# Mutating a minibinder against an Ig-like domain-containing protein

The target is an Ig-like domain-containing protein from Nocardiopsaceae.

Target sequence: MSVPRPMAPARVLLAATAAGALALAWGGSAAAQQGSTTVAPAGAAFEASLSGSATFTAGSVVVTCQVSSTSPGDGNNVVPEAPDNHNPAGAVSSTINAPDFTDCSTNVPFVNASVAVNDPVWEMTMQHGSPSVGTMVIPAGGIVVTTSGLSSCTATVSPDGPVGIGGTWTNGDPASTLAFDTAAPVEVTGGFGCPTSATEAPFQATYEVTNADDPASPITVTG

Starting binder sequence: QNQREQERRELQQLYRQMQQALRFLQRMLREAERRGDRAAARDGRRSIRLLRASMRRTRAQINQ

In silico complex, binder last:
Amino acid sequence: MSVPRPMAPARVLLAATAAGALALAWGGSAAAQQGSTTVAPAGAAFEASLSGSATFTAGSVVVTCQVSSTSPGDGNNVVPEAPDNHNPAGAVSSTINAPDFTDCSTNVPFVNASVAVNDPVWEMTMQHGSPSVGTMVIPAGGIVVTTSGLSSCTATVSPDGPVGIGGTWTNGDPASTLAFDTAAPVEVTGGFGCPTSATEAPFQATYEVTNADDPASPITVTG
Amino acid sequence: QNQREQERRELQQLYRQMQQALRFLQRMLREAERRGDRAAARDGRRSIRLLRASMRRTRAQINQ
Repeated sequence: MSVPRPMAPARVLLAATAAGALALAWGGSAAAQQGSTTVAPAGAAFEASLSGSATFTAGSVVVTCQVSSTSPGDGNNVVPEAPDNHNPAGAVSSTINAPDFTDCSTNVPFVNASVAVNDPVWEMTMQHGSPSVGTMVIPAGGIVVTTSGLSSCTATVSPDGPVGIGGTWTNGDPASTLAFDTAAPVEVTGGFGCPTSATEAPFQATYEVTNADDPASPITVTG
Repeated sequence: QNQREQERRELQQLYRQMQQALRFLQRMLREAERRGDRAAARDGRRSIRLLRASMRRTRAQINQ
């Protein structure tokens, strides 16, 4: 009397469950030190605008923009709804509308600058820590800086693919801040006066981040 | 006459901006020469010559 053992289906289901459990245990334990992240309020729409100015540097040319912002729209700039606004072992992600950059100038007389952004939707991740870090993913060619006048150049940021740049997040009331002081890959083309040998562009900017649904409830990052 | 004094102050500011631009072009020329970019170096030398000619004309206007 052979006992029918439907082991293949049960083993496949148990194996998938076991593989899932191993992946969770491995990921959770290995990443223990990224720690948990909570972004609040869940589901809140957020805006960001520049505090001070933003600078892009390539070689000896510094481009300074006085205005940069991103606002809610098309389902972007929204803190994930619960429970997705919390990650017990890592970062929380959302999409943003690409920040604009306007009112730009250079440190060189007779050289003008403008900044264009490509791809309308970018990814942000937030990781709680000491300090908390916000990573803005710049898509391939996502920022293009052009100059004209004595020097006519094109600087393309993230020329070979998406690049995340990290900024320091500080909880605040009424506004939290995200401060970038980092560099991204760049490709520079153009004629005389263009820093065509530059391969990275330092970027410095501080954004104030506010809750667009309720300004009295700041956007915060905790563990 | 106030109009002439204002014109002279504006020319002096323009001349200072030309000096800054000249320093920028000279740095870019040294960079082009350092990397062996002969076309850029030729263009840079031409640009510097033209800027210096403009600076001489502006200085003459300041001193008239």

Every structure and binding effect here comes from a computer prediction, not a measurement.

## Alanine 21 to serine

The starting design is the first template, and its Ala21, in helix 1, rests against the target's Phe110. Changing it to serine is predicted to be harmful. The mutant has no reliable placement on the target, perhaps because a hydroxyl suits this greasy contact poorly.

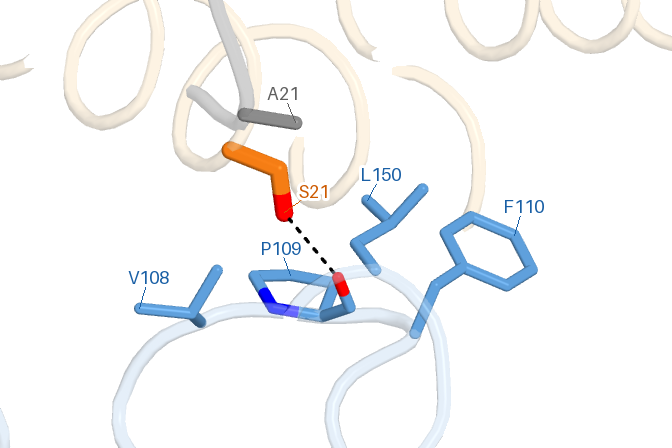
Alanine 21 (gray) to serine (orange), with target residues Val108, Pro109, Phe110 and Leu150 in blue. In every panel, a dashed line is a polar contact in that particular model; the text goes by what most predictions agree on, which may be fewer bonds.

## Glutamate 31 to histidine

The binder's Glu31, further along helix 1, makes no lasting contact with the target. With histidine there, the modelled interaction gets weaker. The binding position becomes uncertain, and the contacts do not explain why.

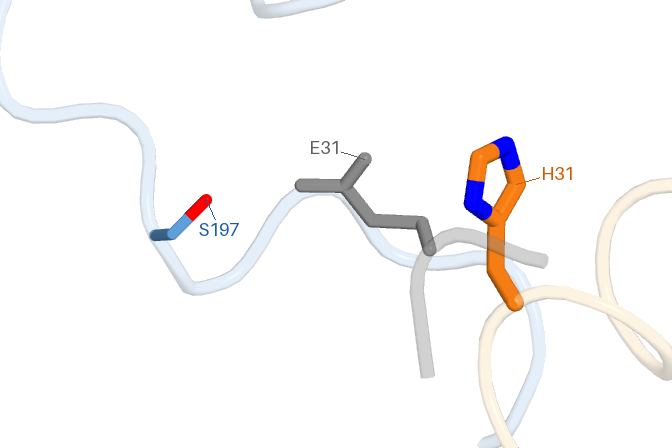
Glutamate 31 to histidine, with the target's Ser197.

## Methionine 18 to arginine, glutamine 20 to glutamate, leucine 29 to isoleucine, arginine 35 to tyrosine

In the template, Met18 and Gln20 lie against the target's Phe110 and Pro109 respectively, while Leu29 and Arg35 graze its Phe192 and Thr196. Together, the mutations are predicted to be harmful. No dependable complex emerges. A charge beside Phe110 may be unwelcome, but no single mutation can be blamed.

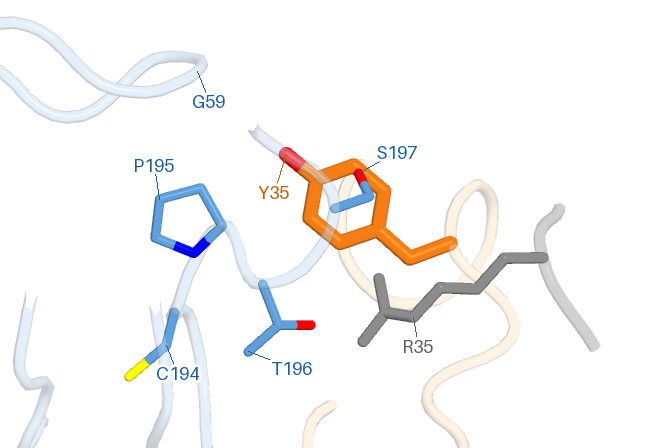
Arginine 35 to tyrosine, with the target's Pro195, Thr196 and Ser197.

## Alanine 21 to methionine

This mutant puts a long nonpolar side chain where the binder's Ala21 meets the target's Phe110. The modelled interaction weakens, and the binder's placement is unclear. Since serine also does poorly, limited room may matter more than polarity.

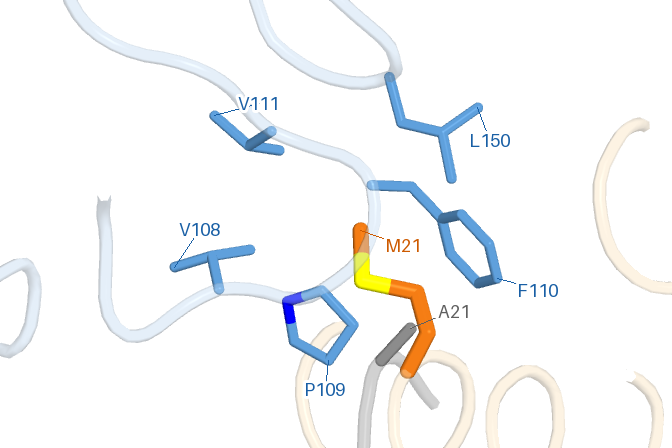
Alanine 21 to methionine, with the target's Val108 through Val111 and Leu150.

## Methionine 18 to phenylalanine

The binder's Met18 also leans on the target's Phe110. Phenylalanine here is predicted to be harmless but no real gain, so the template keeps methionine. The new ring touches the same partner, suggesting that either hydrophobic side chain can do the job.

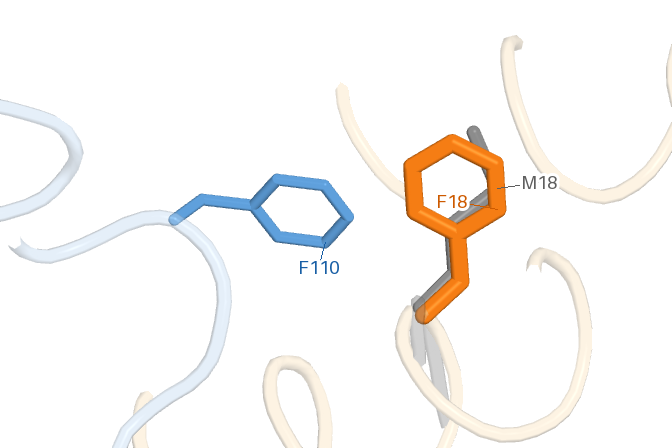
Methionine 18 to phenylalanine, with the target's Phe110.

## Leucine 14 to asparagine

One helical turn earlier, the binder's Leu14 is another neighbour of the target's Phe110. Asparagine makes the modelled interaction weaker. No convincing bound arrangement remains, probably because a polar amide covers an aromatic ring less well than leucine does.

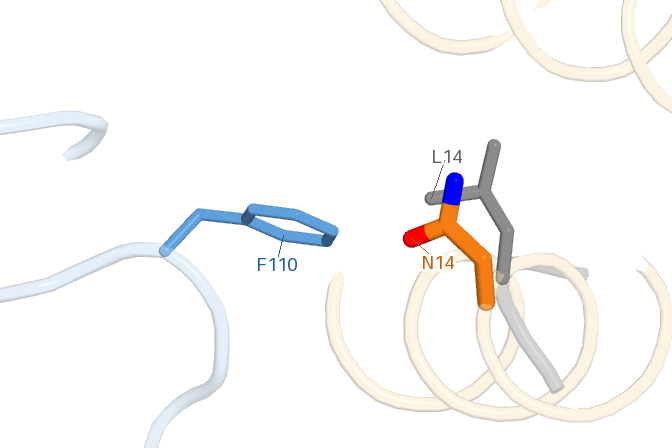
Leucine 14 to asparagine, with the target's Phe110.

## Alanine 21 to threonine

Threonine brings a branch and a hydroxyl to the spot where the binder's Ala21 touches the target's Phe110. It is predicted to be harmful, leaving the binding position unresolved. Serine, methionine and threonine are all larger than alanine, which points to a tight fit.

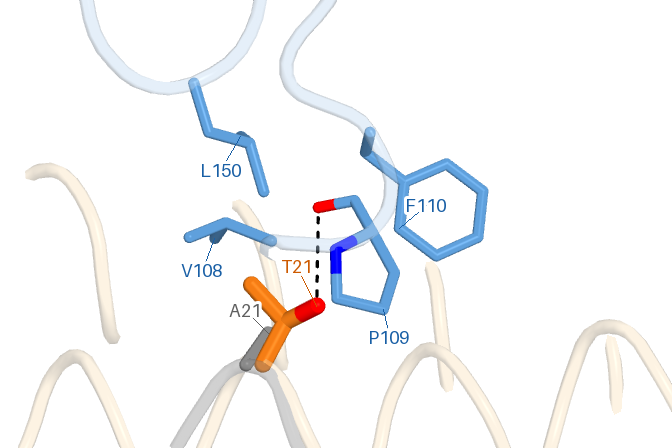
Alanine 21 to threonine, with the target's Val108, Pro109, Phe110 and Leu150.

## Leucine 14 to glycine, glutamine 20 to lysine, alanine 21 to lysine, phenylalanine 24 to glutamine

The template's Leu14 and Ala21 contact the target's Phe110, Gln20 its Pro109, and Phe24 its Val61 and Val108. With all four replaced, the modelled interaction gets weaker. The mutant cannot be placed reliably. Stripping so much nonpolar surface from one helix face is a plausible cause, though the individual effects cannot be separated.

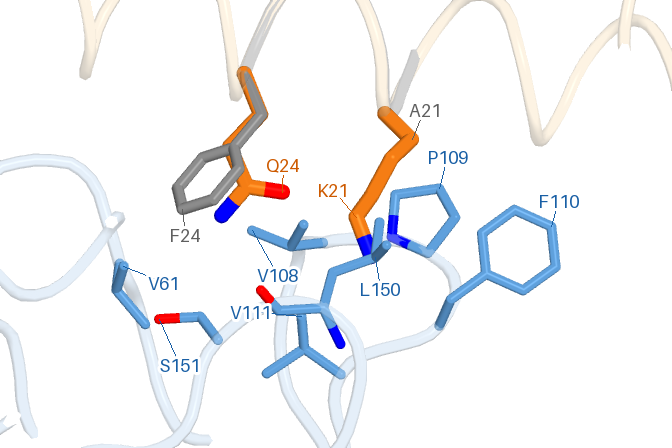
Alanine 21 to lysine and phenylalanine 24 to glutamine, overlaid on the template's pose, with the target's Val61, Val108 and Phe110.

## Phenylalanine 24 to tryptophan

The binder's Phe24 sits against the target's Val61 and Val108. Tryptophan makes the modelled interaction far stronger, and this mutant becomes the template. On the target, Trp24 keeps the Val108 contact, trades Val61 for Ser151 and Gly193, and hydrogen bonds to Ser60. Its larger ring system likely bridges these loops better, and it carries an NH donor that phenylalanine lacks.

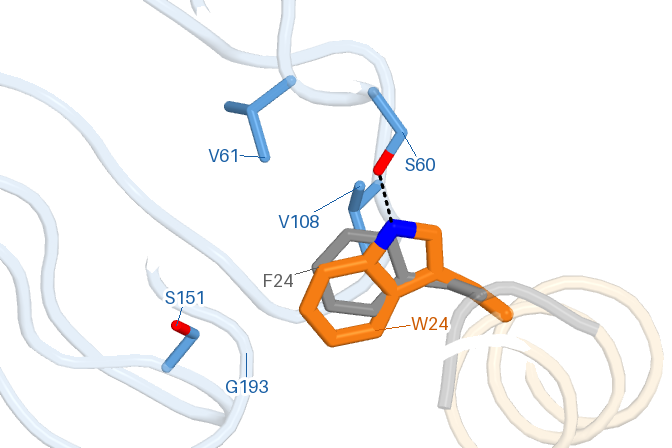
Phenylalanine 24 to tryptophan, with the target's Ser60, Val61, Val108, Ser151 and Gly193.

## Leucine 29 to phenylalanine

Leu29 in the binder's first helix only brushes the target's Phe192. Swapping in phenylalanine is predicted to be harmful. The contact stays marginal, so the ring seems to add bulk without useful packing, although that alone does not explain the loss.

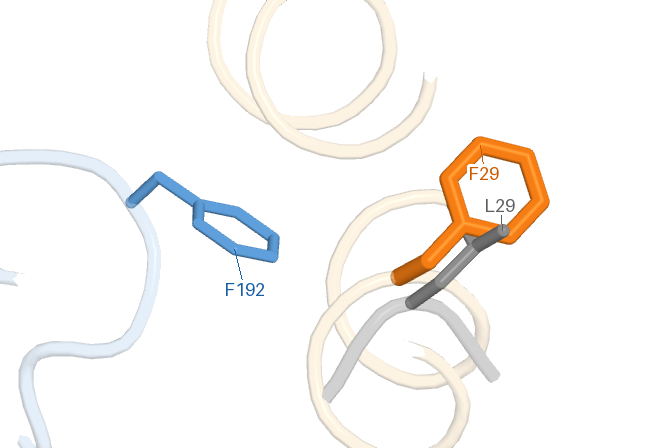
Leucine 29 to phenylalanine, with the target's Phe192.

## Leucine 25 to isoleucine

The binder's Leu25 presses on the target's Phe192. Its isomer, isoleucine, gives a weaker modelled interaction. Yet the new residue keeps that contact and also reaches the target's Leu150. The cost may lie in branching close to the backbone, which helices accommodate less readily.

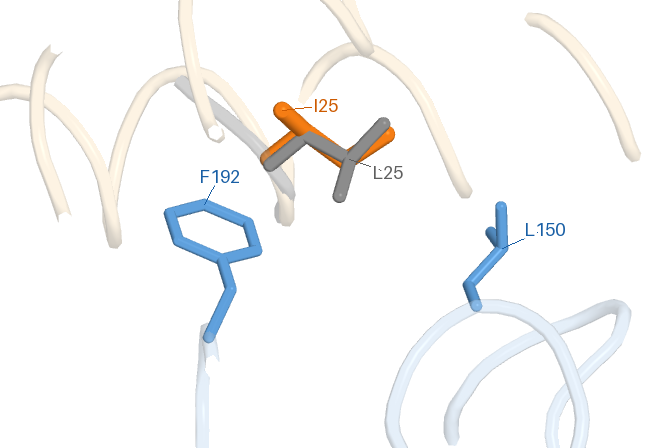
Leucine 25 to isoleucine, with the target's Leu150 and Phe192.

## Alanine 40 to aspartate

In the binder's second helix, Ala40 is just within reach of the target's Phe192. Aspartate is predicted to be helpful and joins Trp24 in the template. Asp40 makes fuller contact with Phe192, presumably because the longer side chain closes a gap.

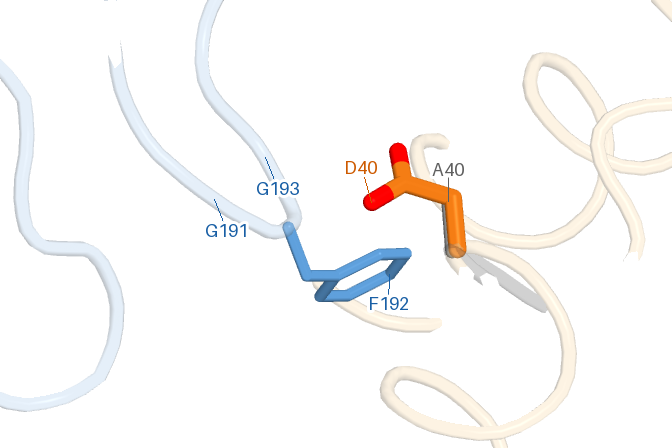
Alanine 40 to aspartate, with the target's Gly191, Phe192 and Gly193.

## Tryptophan 24 to tyrosine

The template's Trp24 hydrogen bonds to the target's Ser60 and lies against its Val108, Ser151 and Gly193. With tyrosine, the modelled interaction gets weaker, so tryptophan stays.

Tyr24 touches the target's Val61, Val108 and Gly193 and hydrogen bonds to the Gly193 backbone, but loses Ser60 and Ser151. Elsewhere, the binder's Leu29 settles against the target's Phe192, and Asp40 bonds to that residue's backbone. These gains apparently cannot replace tryptophan's reach to the two serines, which phenylalanine also lacks.

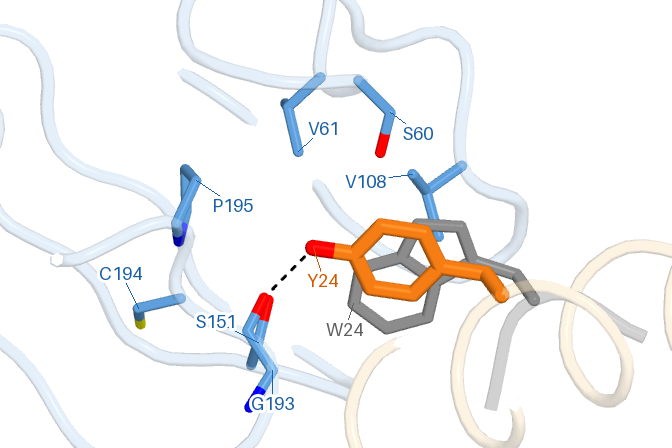
Tryptophan 24 to tyrosine, with the target's Ser60, Val61, Val108, Ser151 and Gly193.

## Glutamine 19 to glutamate, aspartate 37 to asparagine, leucine 51 to phenylalanine, glutamine 64 to alanine

None of these binder residues touches the target consistently: Gln19 is in helix 1, Leu51 in helix 2, and Asp37 and Gln64 in loops. The combination strengthens the modelled interaction, and all four mutations enter the template.

Of the new residues, only Phe51 engages the target, at Phe110 and Leu150. The binder's Leu25 shifts from the target's Phe192 to its Leu150, while Phe192 gains packing from the binder's Leu29 and a backbone hydrogen bond with Asp40. Phe51 plausibly extends the hydrophobic patch, but no mutant tests it alone.

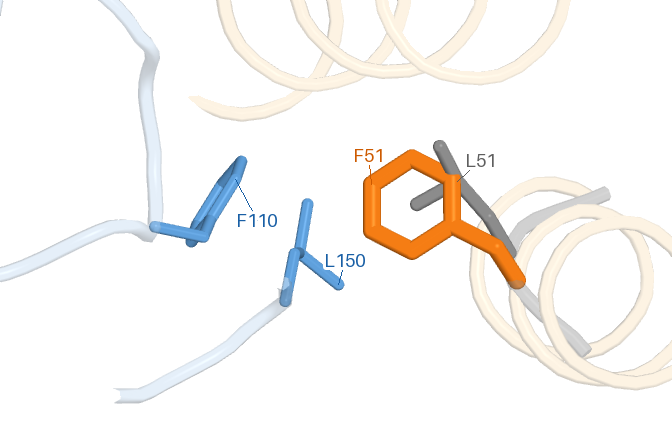
Leucine 51 to phenylalanine, with the target's Phe110 and Leu150.

## Glutamine 17 to tyrosine, alanine 21 to tyrosine, tryptophan 24 to isoleucine, leucine 29 to valine

The template's Gln17 contacts the target's Pro109 and Phe110, Ala21 its Phe110, and Leu29 its Phe192, while Trp24 spans its Ser60, Val108, Ser151 and Gly193. This set is predicted to be very harmful. The mutant finds no trustworthy position on the target. Crowding at position 21 and losing the tryptophan are likely contributors, judging by the single mutants at those sites.

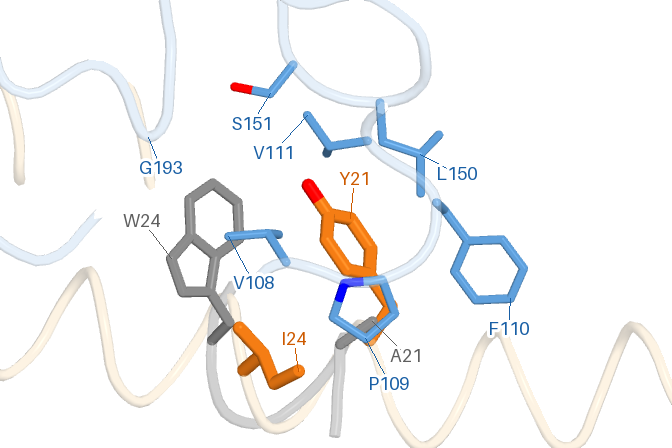
Alanine 21 to tyrosine and tryptophan 24 to isoleucine, with the target's Val108, Phe110, Ser151 and Gly193.

## Leucine 14 to methionine, glutamine 20 to asparagine, arginine 35 to serine, phenylalanine 51 to glutamine

In the template, Leu14 touches the target's Phe110, Gln20 its Pro109, and Phe51 its Phe110 and Leu150, while Arg35 now hydrogen bonds to its Ser197. Replacing them weakens the modelled interaction, and the template is kept.

The binder's Met14, Asn20 and Gln51 only skim their partners, Ser35 has no stable contact, and Leu25 lets go of the target's Leu150. Several small losses may be adding up.

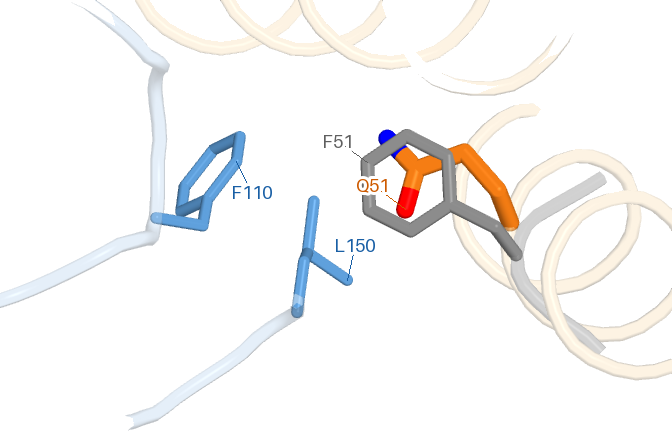
Phenylalanine 51 to glutamine, with the target's Phe110 and Leu150.

## The resulting design

The best design combines phenylalanine 24 to tryptophan and alanine 40 to aspartate with glutamine 19 to glutamate, aspartate 37 to asparagine, leucine 51 to phenylalanine and glutamine 64 to alanine. Its modelled interaction is far stronger than the starting design's, and its interface is predicted with confidence.

Final sequence: QNQREQERRELQQLYRQMEQALRWLQRMLREAERRGNRADARDGRRSIRLFRASMRRTRAQINA

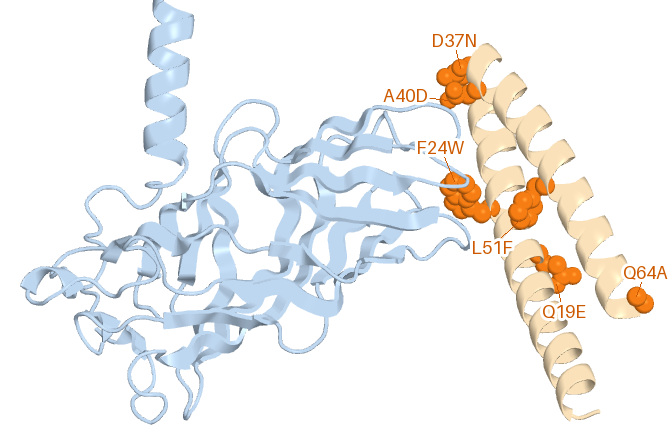
The final complex, with the target pale blue, the binder pale orange and the mutated side chains as orange spheres.

## What this target wants from a binder

The predictions favor a largely hydrophobic helical face laid across the target's loops. The clearest preference is tryptophan at binder position 24, where it combines broad packing with a hydrogen bond to the target's Ser60.

Around the target's Pro109, Phe110 and Leu150, they favor a binder with leucine at 14 and 25, methionine or phenylalanine at 18, and a small alanine at 21. The binder's Gln17, Gln20 and Phe51 also pack here, though they change only alongside other mutations. At the target's Phe192 loop, the favored binder offers Met28 and Leu29 for packing, Asp40 for a hydrogen bond to the backbone, and Arg35 for one to the target's Ser197.

On the binder, the predictions argue against enlarging position 21, putting a polar residue at 14, shrinking the ring at 24, or using isoleucine at 25, phenylalanine at 29 or histidine at 31.